# Nanobody replacements at a helical surface of SixA

A glutamate projects from a helix beside an alanine-rich patch on the target, the phosphohistidine phosphatase SixA from Acidithiobacillaceae. The binder is a 116-residue nanobody, numbered sequentially rather than by an antibody scheme. All structures and binding effects are computed, not measured.

Target sequence: MGRRCNLDLVLIRHAEAEEHSADDSDAGRRLTARGEAQAAVVAGALRHFHLQDAEIWYSPKVRTRQTAAALQAELQASVYRAEEALVTGNLAQLQFAWQEDQSKQVILVGHQPLLGDWIAQLAGIHLPIAKASVTFLRENPCSAQFQFLGHFRPELFAAANSSEKNP

Starting binder: QVQLVESGGGLVQPRGSLRLSCAASGFTVSEYLMSWYRQAPGKEREMVSTIFSTGGSTNYSDSVKGRFTISRDNAKNTVYLHMNSLKPEDTAVYYCNAVGPYRTPWGQGTQVTVSS

The predicted pose of the binder on its target:
């Protein structure tokens, strides 16, 4: 019925990160060089997914921010912001926010186990969620449930983007 | 305050070369993902190349891959775009930007014009 029920939700786990940060905080753990390459591959692949209306919401931790930065460089989303709910696990707050904003496409860059739990809660699908993997969900019209559209590991994207790695 | 200043543009013949510079102040370029963008008249700004903070990984749009090289000089707090084999379709204003905690202001850019 209403067009506002047709949200596309993209859930991305941060790419490979260092085990320890320089300041000994979990929040300060940076992407590894391999993690940066993973983020670049994912960002490049997402150019082809018709995400022109996408908003990018990321956990404020360094590794999720760095992963989101790769996406932003490619997509230049008009909404690009940190969301504490991606750390605290407050899915209801995120749902309220995208409903209030009338968002059409939202990319969430976050952590396990929250992303896996939310995919199960929203779409009824239980999956292992690898670092730098991408999950696509689509809100069903006039319901609280989401349709699972696909789950892609970074290795699949690397194969699709092989021409970008060899100048 | 945060500032990015692009320079090095100009008029160049096809198949020529240019090096663009992006001097940053108010932040350290090695701490952030740095990108070059370009905008041709009547077109949207598009990503050209990216250099990452930690490992220095790079990414290029298909249209420039193999012809352009992004690099960084941390001592000068400057990012470069080395452009070779230039074509008329590379004509645009070129901008650099950092993807930081919120948003880095766009600079004035530097004009690159490729003509015979």
């Amino acid at each position: 019925m209403g067009r506002r029920c047709n949200l596309d939700l993209v859930l991305i786990r941060h790419a490979e990160a260092e085990e320890h940060s320089a300041d000994d905080s979990d929040a300060g753990r940076r992407l590894t060089a391999r993690g940066e390459a993973q983020a670049a591959v994912v960002a490049g692949a997402l150019r082809h997914f018709h995400l022109q209306d996408a908003e990018i919401w990321y956990s404020p931790k360094v590794r999720t921010r760095q992963t989101a930065a790769a996406l932003q460089a490619e997509l230049q989303a008009s909404v690009y912001r940190a969301e504490e709910a991606l750390v605290t696990g407050n899915l209801a707050q995120l749902q309220f926010a995208w409903q209030e904003d009338q968002s059409k496409q939202v990319i969430l860059v976050g952590h396990q186990p929250l992303l896996g739990d939310w995919i199960a809660q929203l779409a009824g699908i239980h999956l292992p969620i690898a670092k730098a993997s991408v999950t696509f969900l689509r809100e069903n019209p006039c319901s609280a449930q989401f349709q699972f559209l696909g789950h892609f590991r970074p290795e699949l994207f690397a194969a699709a983007n092989s021409s970008e790695k060899n100048p | 305050q945060v500032q990015l200043v692009e320079s090095g543009g100009g008029l160049v013949q096809p198949r020529g070369s240019l090096r663009l510079s992006c001097a940053a102040s108010g932040f350290t370029v090695s701490e952030y993902l740095m990108s070059w963008y370009r905008q041709a008249p009547g077109k949207e700004r598009e990503m050209v190349s990216t250099i990452f903070s930690t490992g220095g990984s790079t990414n290029y749009s298909d249209s420039v891959k193999g012809r352009f090289t992004i690099s960084r000089d941390n001592a000068k707090n400057t990012v470069y775009l080395h452009m070779n084999s230039l074509k008329p379709e590379d004509t645009a204003v070129y901008y650099c930007n950092a993807v930081g905690p919120y948003r880095t202001p766009w600079g004035q850019g530097t004009q690159v014009t490729v003509s015979s």

Initially, binder T54 and G55 hydrogen-bond to that glutamate, target E36, while binder L33, F52 and V99 cover the alanines.

## Round 1

On this prediction, R to H at position 103 would make binding far weaker. The CDR3 arginine only grazes target S78, yet the variant cannot be placed reliably. So slight a contact does not explain the loss.

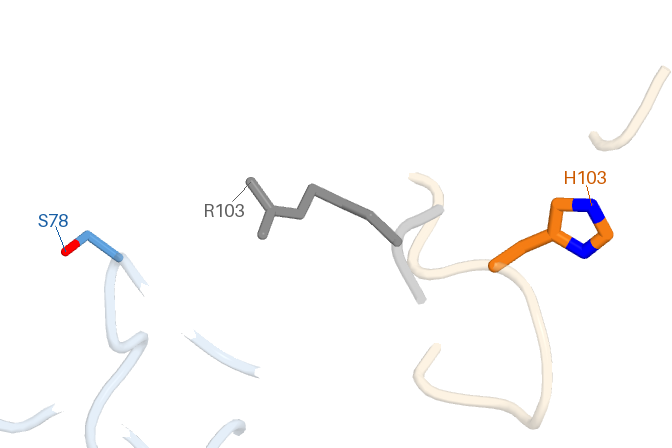
R to H at position 103, overlaid on the earlier pose near target S78, with the old side chain gray, the new one orange and the target blue. Throughout, dashed lines are the polar contacts of just the one model drawn; the text counts only contacts that most of the models share.

## Round 2

Versus the running best, still the starting design, G to L at position 55 is predicted to bind worse. The glycine backbone in CDR2 hydrogen-bonds to target E36, whereas leucine yields no dependable pose. There may be little room for a side chain.

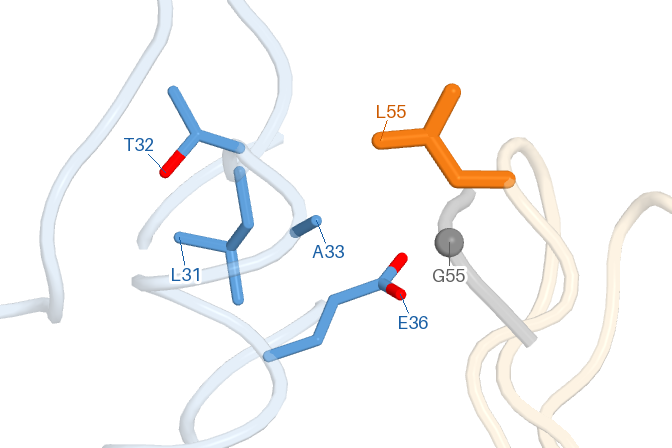
G to L at position 55, beside target L31, T32, A33 and E36.

## Round 3

Relative to the running best, G to E at position 55 is expected to bind far worse. Placement is again uncertain. Both replacements suggest that this turn suits glycine, and glutamate may add repulsion from target E36.

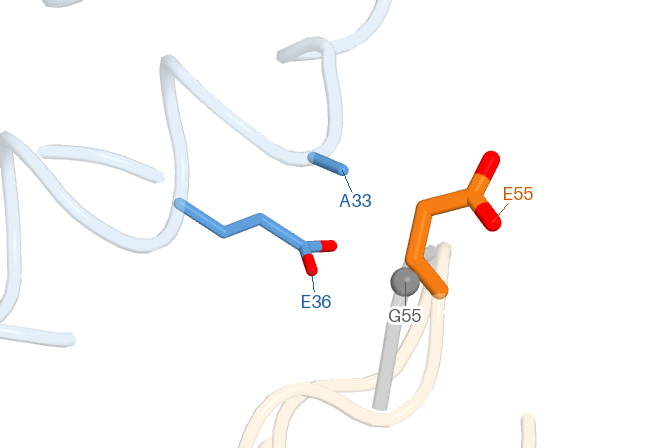
G to E at position 55, beside target A33 and E36.

## Round 4

With L to I at position 33, S to N at 57 and P to V at 101, modelled engagement stays about the same. Binder I33 preserves packing on target A69 and A70, and N57 rests against target A37, where serine only skims the helix. Binder M47 and N59 gain contacts with target R47 and A40, perhaps offsetting the hydrogen bonds to target Y58 and Q66 lost from positions 101 and 53. The replacements are not kept.

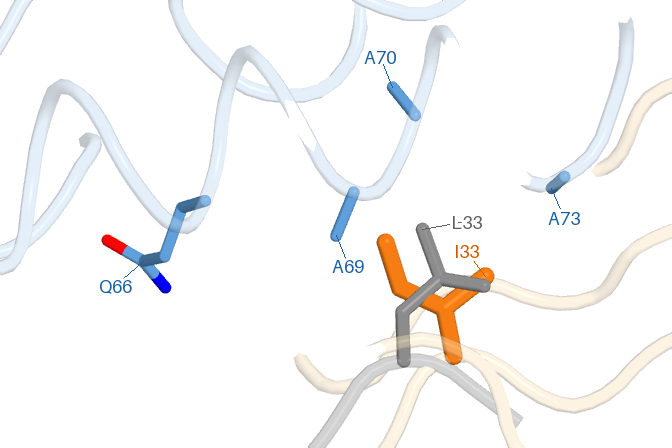
L to I at position 33, with target Q66, A69, A70 and A73.

## Round 5

With L to W at position 33 and S to H at 57, predicted binding ranks far below the running best. No credible pose emerges. Tryptophan may be too bulky for the space leucine fills against target A69 and A70, although histidine could also contribute.

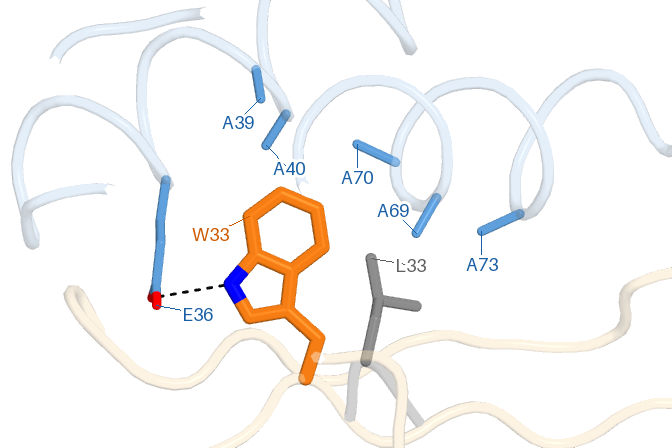
L to W at position 33, with target E36, A40, A69 and A70.

## Round 6

Next to the running best, the variant with L to R at position 33 is predicted to bind far worse. Its placement is unresolved. Target A69 and A70 offer methyl groups and no countercharge, so arginine, like tryptophan, probably fits poorly where a compact aliphatic residue sits.

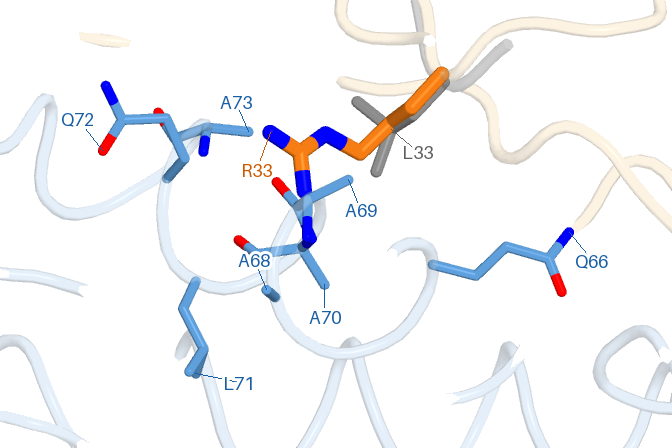
L to R at position 33, overlaid on the earlier pose near target A69, A70 and A73.

## Round 7

On this prediction, T to A at position 54, V to L at 99 and G to A at 100 would make binding far weaker. Alanine at 54 removes the hydroxyl that bonds to target E36, while the CDR3 replacements add bulk near target Y80. The pose is uncertain, and the effects cannot be separated.

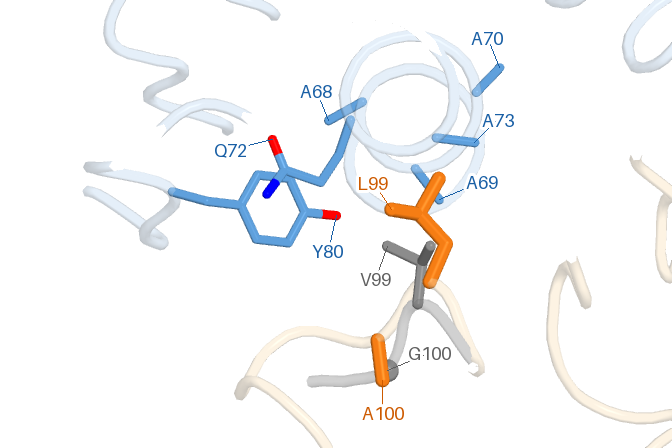
V to L at position 99 and G to A at 100, overlaid on the earlier pose near target A69, Q72 and Y80.

## Round 8

Versus the running best, S to G at position 35, F to Y at 52 and P to A at 101 give far worse computed binding. No reliable pose remains. Binder F52 lies against target E36, A40 and A70, where an added hydroxyl may be hard to bury. Greater backbone flexibility at the other positions could also matter.

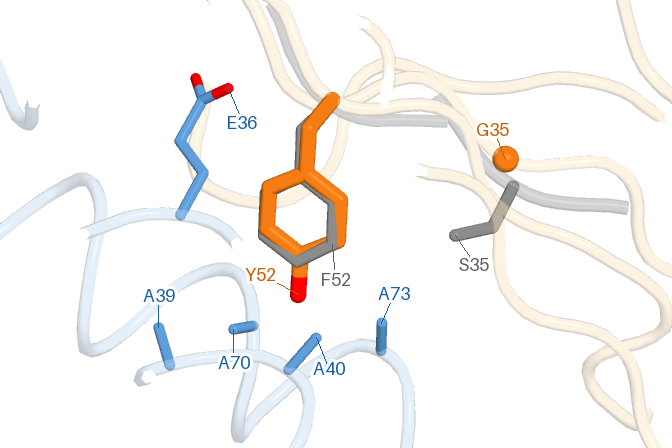
F to Y at position 52 and S to G at 35, with target E36, A40, A70 and A73.

## Round 9

Relative to the running best, P to D at position 101 is expected to bind far better, and it is carried forward. Proline's backbone hydrogen bond to target Y58 disappears, and aspartate makes no lasting contact. Binder N59 gains a bond to the target A40 backbone, while V99 leaves target Y80. These contacts do not explain the large gain, though attraction to nearby target R65 is plausible.

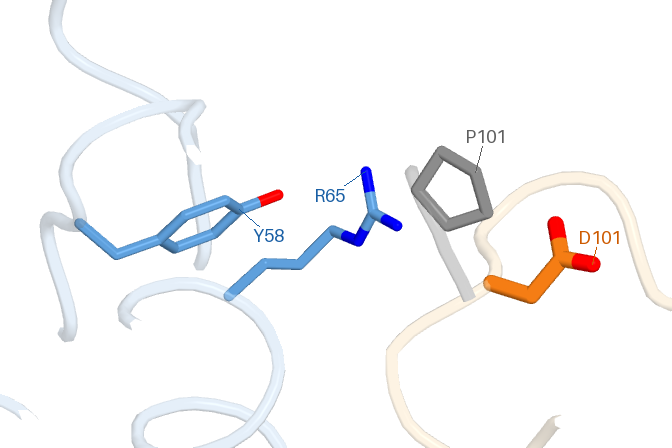
P to D at position 101, with target Y58 and R65.

## Round 10

With V to L at position 99, modelled engagement wanes. Leucine keeps valine's packing on target A69 and Q72 but trades target A73 for Y80, and the binder D101 backbone bonds to target Y58. The shorter valine seems to fit this helix better and stays.

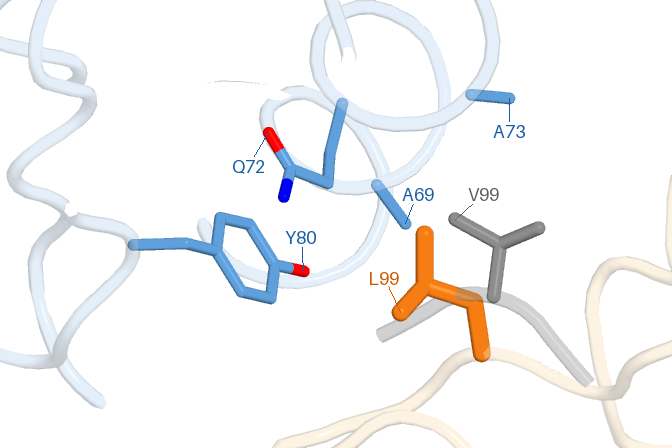
V to L at position 99, with target A69, Q72, A73 and Y80.

## Round 11

With E to R at position 31 and S to R at 53, predicted binding ranks far below the running best. Binder S53 hydrogen-bonds to target R30 and E36, and binder E31 brushes that same arginine. The variant has no trustworthy pose, possibly because two long cations crowd and repel target R30.

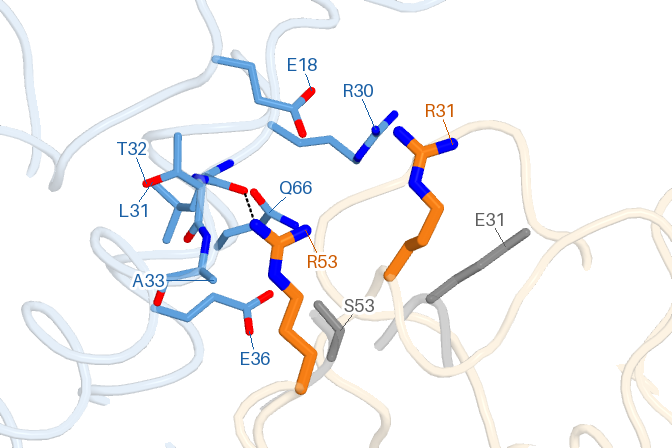
S to R at position 53 and E to R at 31, with target E18, R30, E36 and Q66.

## Round 12

Next to the running best, F to L at position 52 with T to Y at 54 is predicted to bind far worse. The pair removes the ring covering target A40 and A70 and the small hydroxyl side chain bonded to target E36. Either loss could explain the unsettled pose.

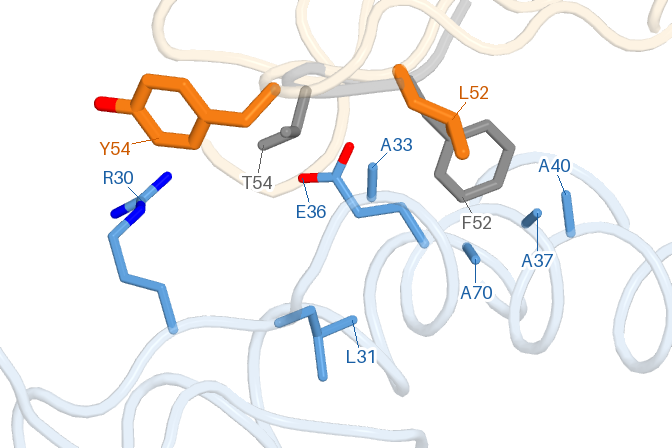
T to Y at position 54 and F to L at 52, with target A33, E36, A40 and A70.

## Round 13

On this prediction, L to I at position 33, T to I at 58 and R to Y at 103 would make binding stronger, and all are kept. Binder I33 adds target A73 to its packing on A69 and A70, while positions 58 and 103 lack stable contacts before and after.

The pose shifts: binder S35 and Y37 gain bonds to the backbones of target A73 and E74, and M47 meets target R47. Bonds from binder R45 and N59 to target Q76 and E74 lapse. Isoleucine may help, but it also appears in the neutral round 4 and is not isolated here.

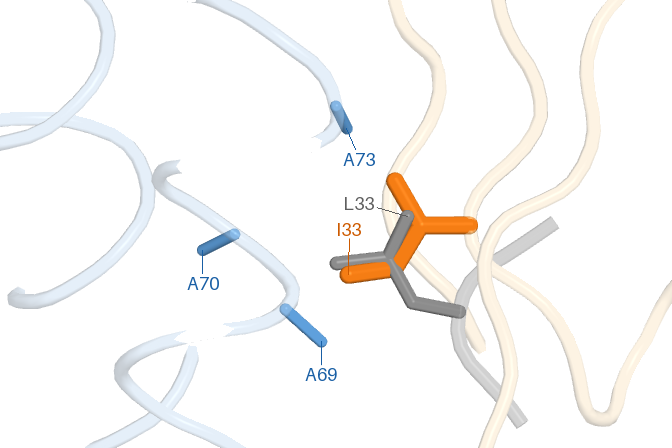
L to I at position 33, with target A69, A70 and A73.

## Round 14

With T to N at position 50 and D to E at 101, modelled engagement falls sharply. Binder N50 retains threonine's hydrogen bond to target E74, and E101 forms a salt bridge with target R65, which aspartate only grazes. However, binder S35 loses its bond to target A73, and F52 and N59 stop packing against target E74, although N59 regains a bond to it. Poorer seating may outweigh the salt bridge.

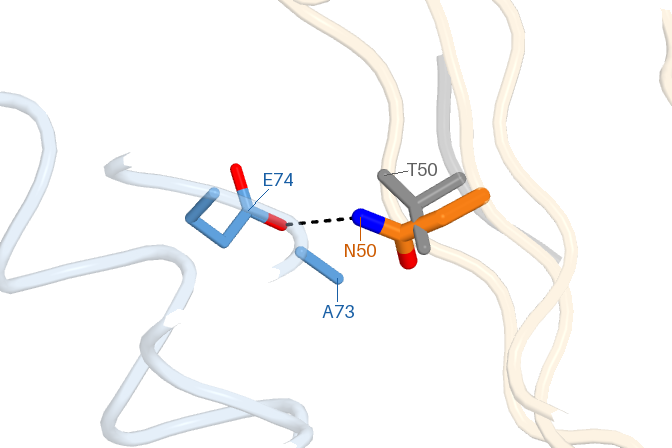
T to N at position 50, with target A73 and E74.

## Round 15

With S to R at position 35, F to M at 52 and Y to R at 102, predicted binding ranks far below the running best. The variant lacks a dependable pose. Arginine may not fit where binder S35 bonds to the target A73 backbone, and methionine lacks the flat packing face of F52. Binder Y102 has no stable contact to lose, but its replacement could still contribute.

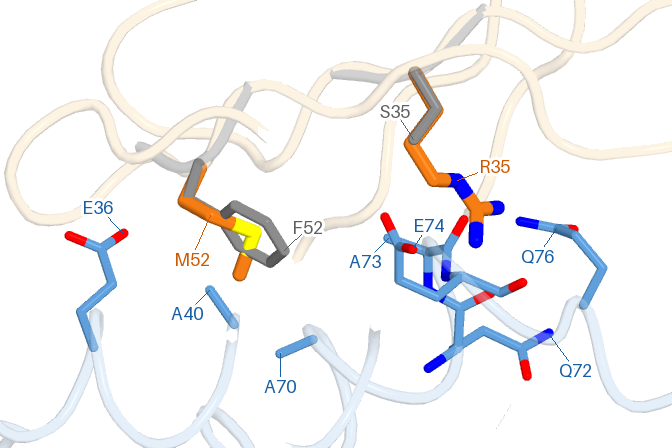
F to M at position 52 and S to R at 35, overlaid on the earlier pose near target A40, A70, A73 and E74.

## Round 16

Next to the running best, Y to F at position 32 with M to T at 34 is predicted to bind better, and both are kept. Neither CDR1 position holds a target contact before or after. Binder T54 gains packing on target E36, while M47 and F52 withdraw from target E74. The replacements flank I33 and may act indirectly through loop shape.

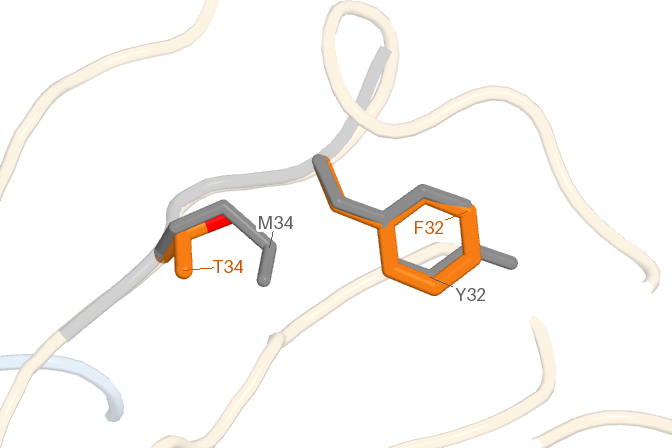
Y to F at position 32 and M to T at 34, with no target residue close enough to draw.

## Final design and target preferences

The round 16 design is the overall best, with far better predicted binding than the start. It carries F32, I33, T34, I58, D101 and Y103, and its interface is modelled with confidence.

Final binder: QVQLVESGGGLVQPRGSLRLSCAASGFTVSEFITSWYRQAPGKEREMVSTIFSTGGSINYSDSVKGRFTISRDNAKNTVYLHMNSLKPEDTAVYYCNAVGDYYTPWGQGTQVTVSS

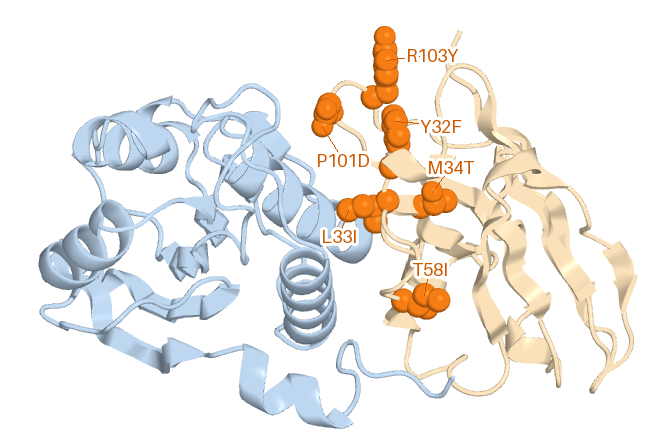
The final complex, with the target pale blue, the binder pale orange and side chains that differ from the start as orange spheres.

The predictions favor close nonpolar packing over target A40, A69, A70 and A73, supplied by compact aliphatic residues at binder positions 33 and 99 and phenylalanine at 52. They also favor a small-residue turn, binder S53, T54 and G55, whose first two residues hydrogen-bond to target E36.

Polar contacts surround this core. Binder S35 and Y37 bond to the target helix backbone, T50 and N59 to target E74, and N97 to target Q76. Aspartate at 101, the only replacement predicted to help on its own, ends in a salt bridge with target R65.

The predictions disfavor replacing G55, lengthening V99, and placing arginine at 33 or histidine at 103. They also caution against bulk at 33, 35, 53 or 54 and against replacing F52, although that evidence comes from combined replacements.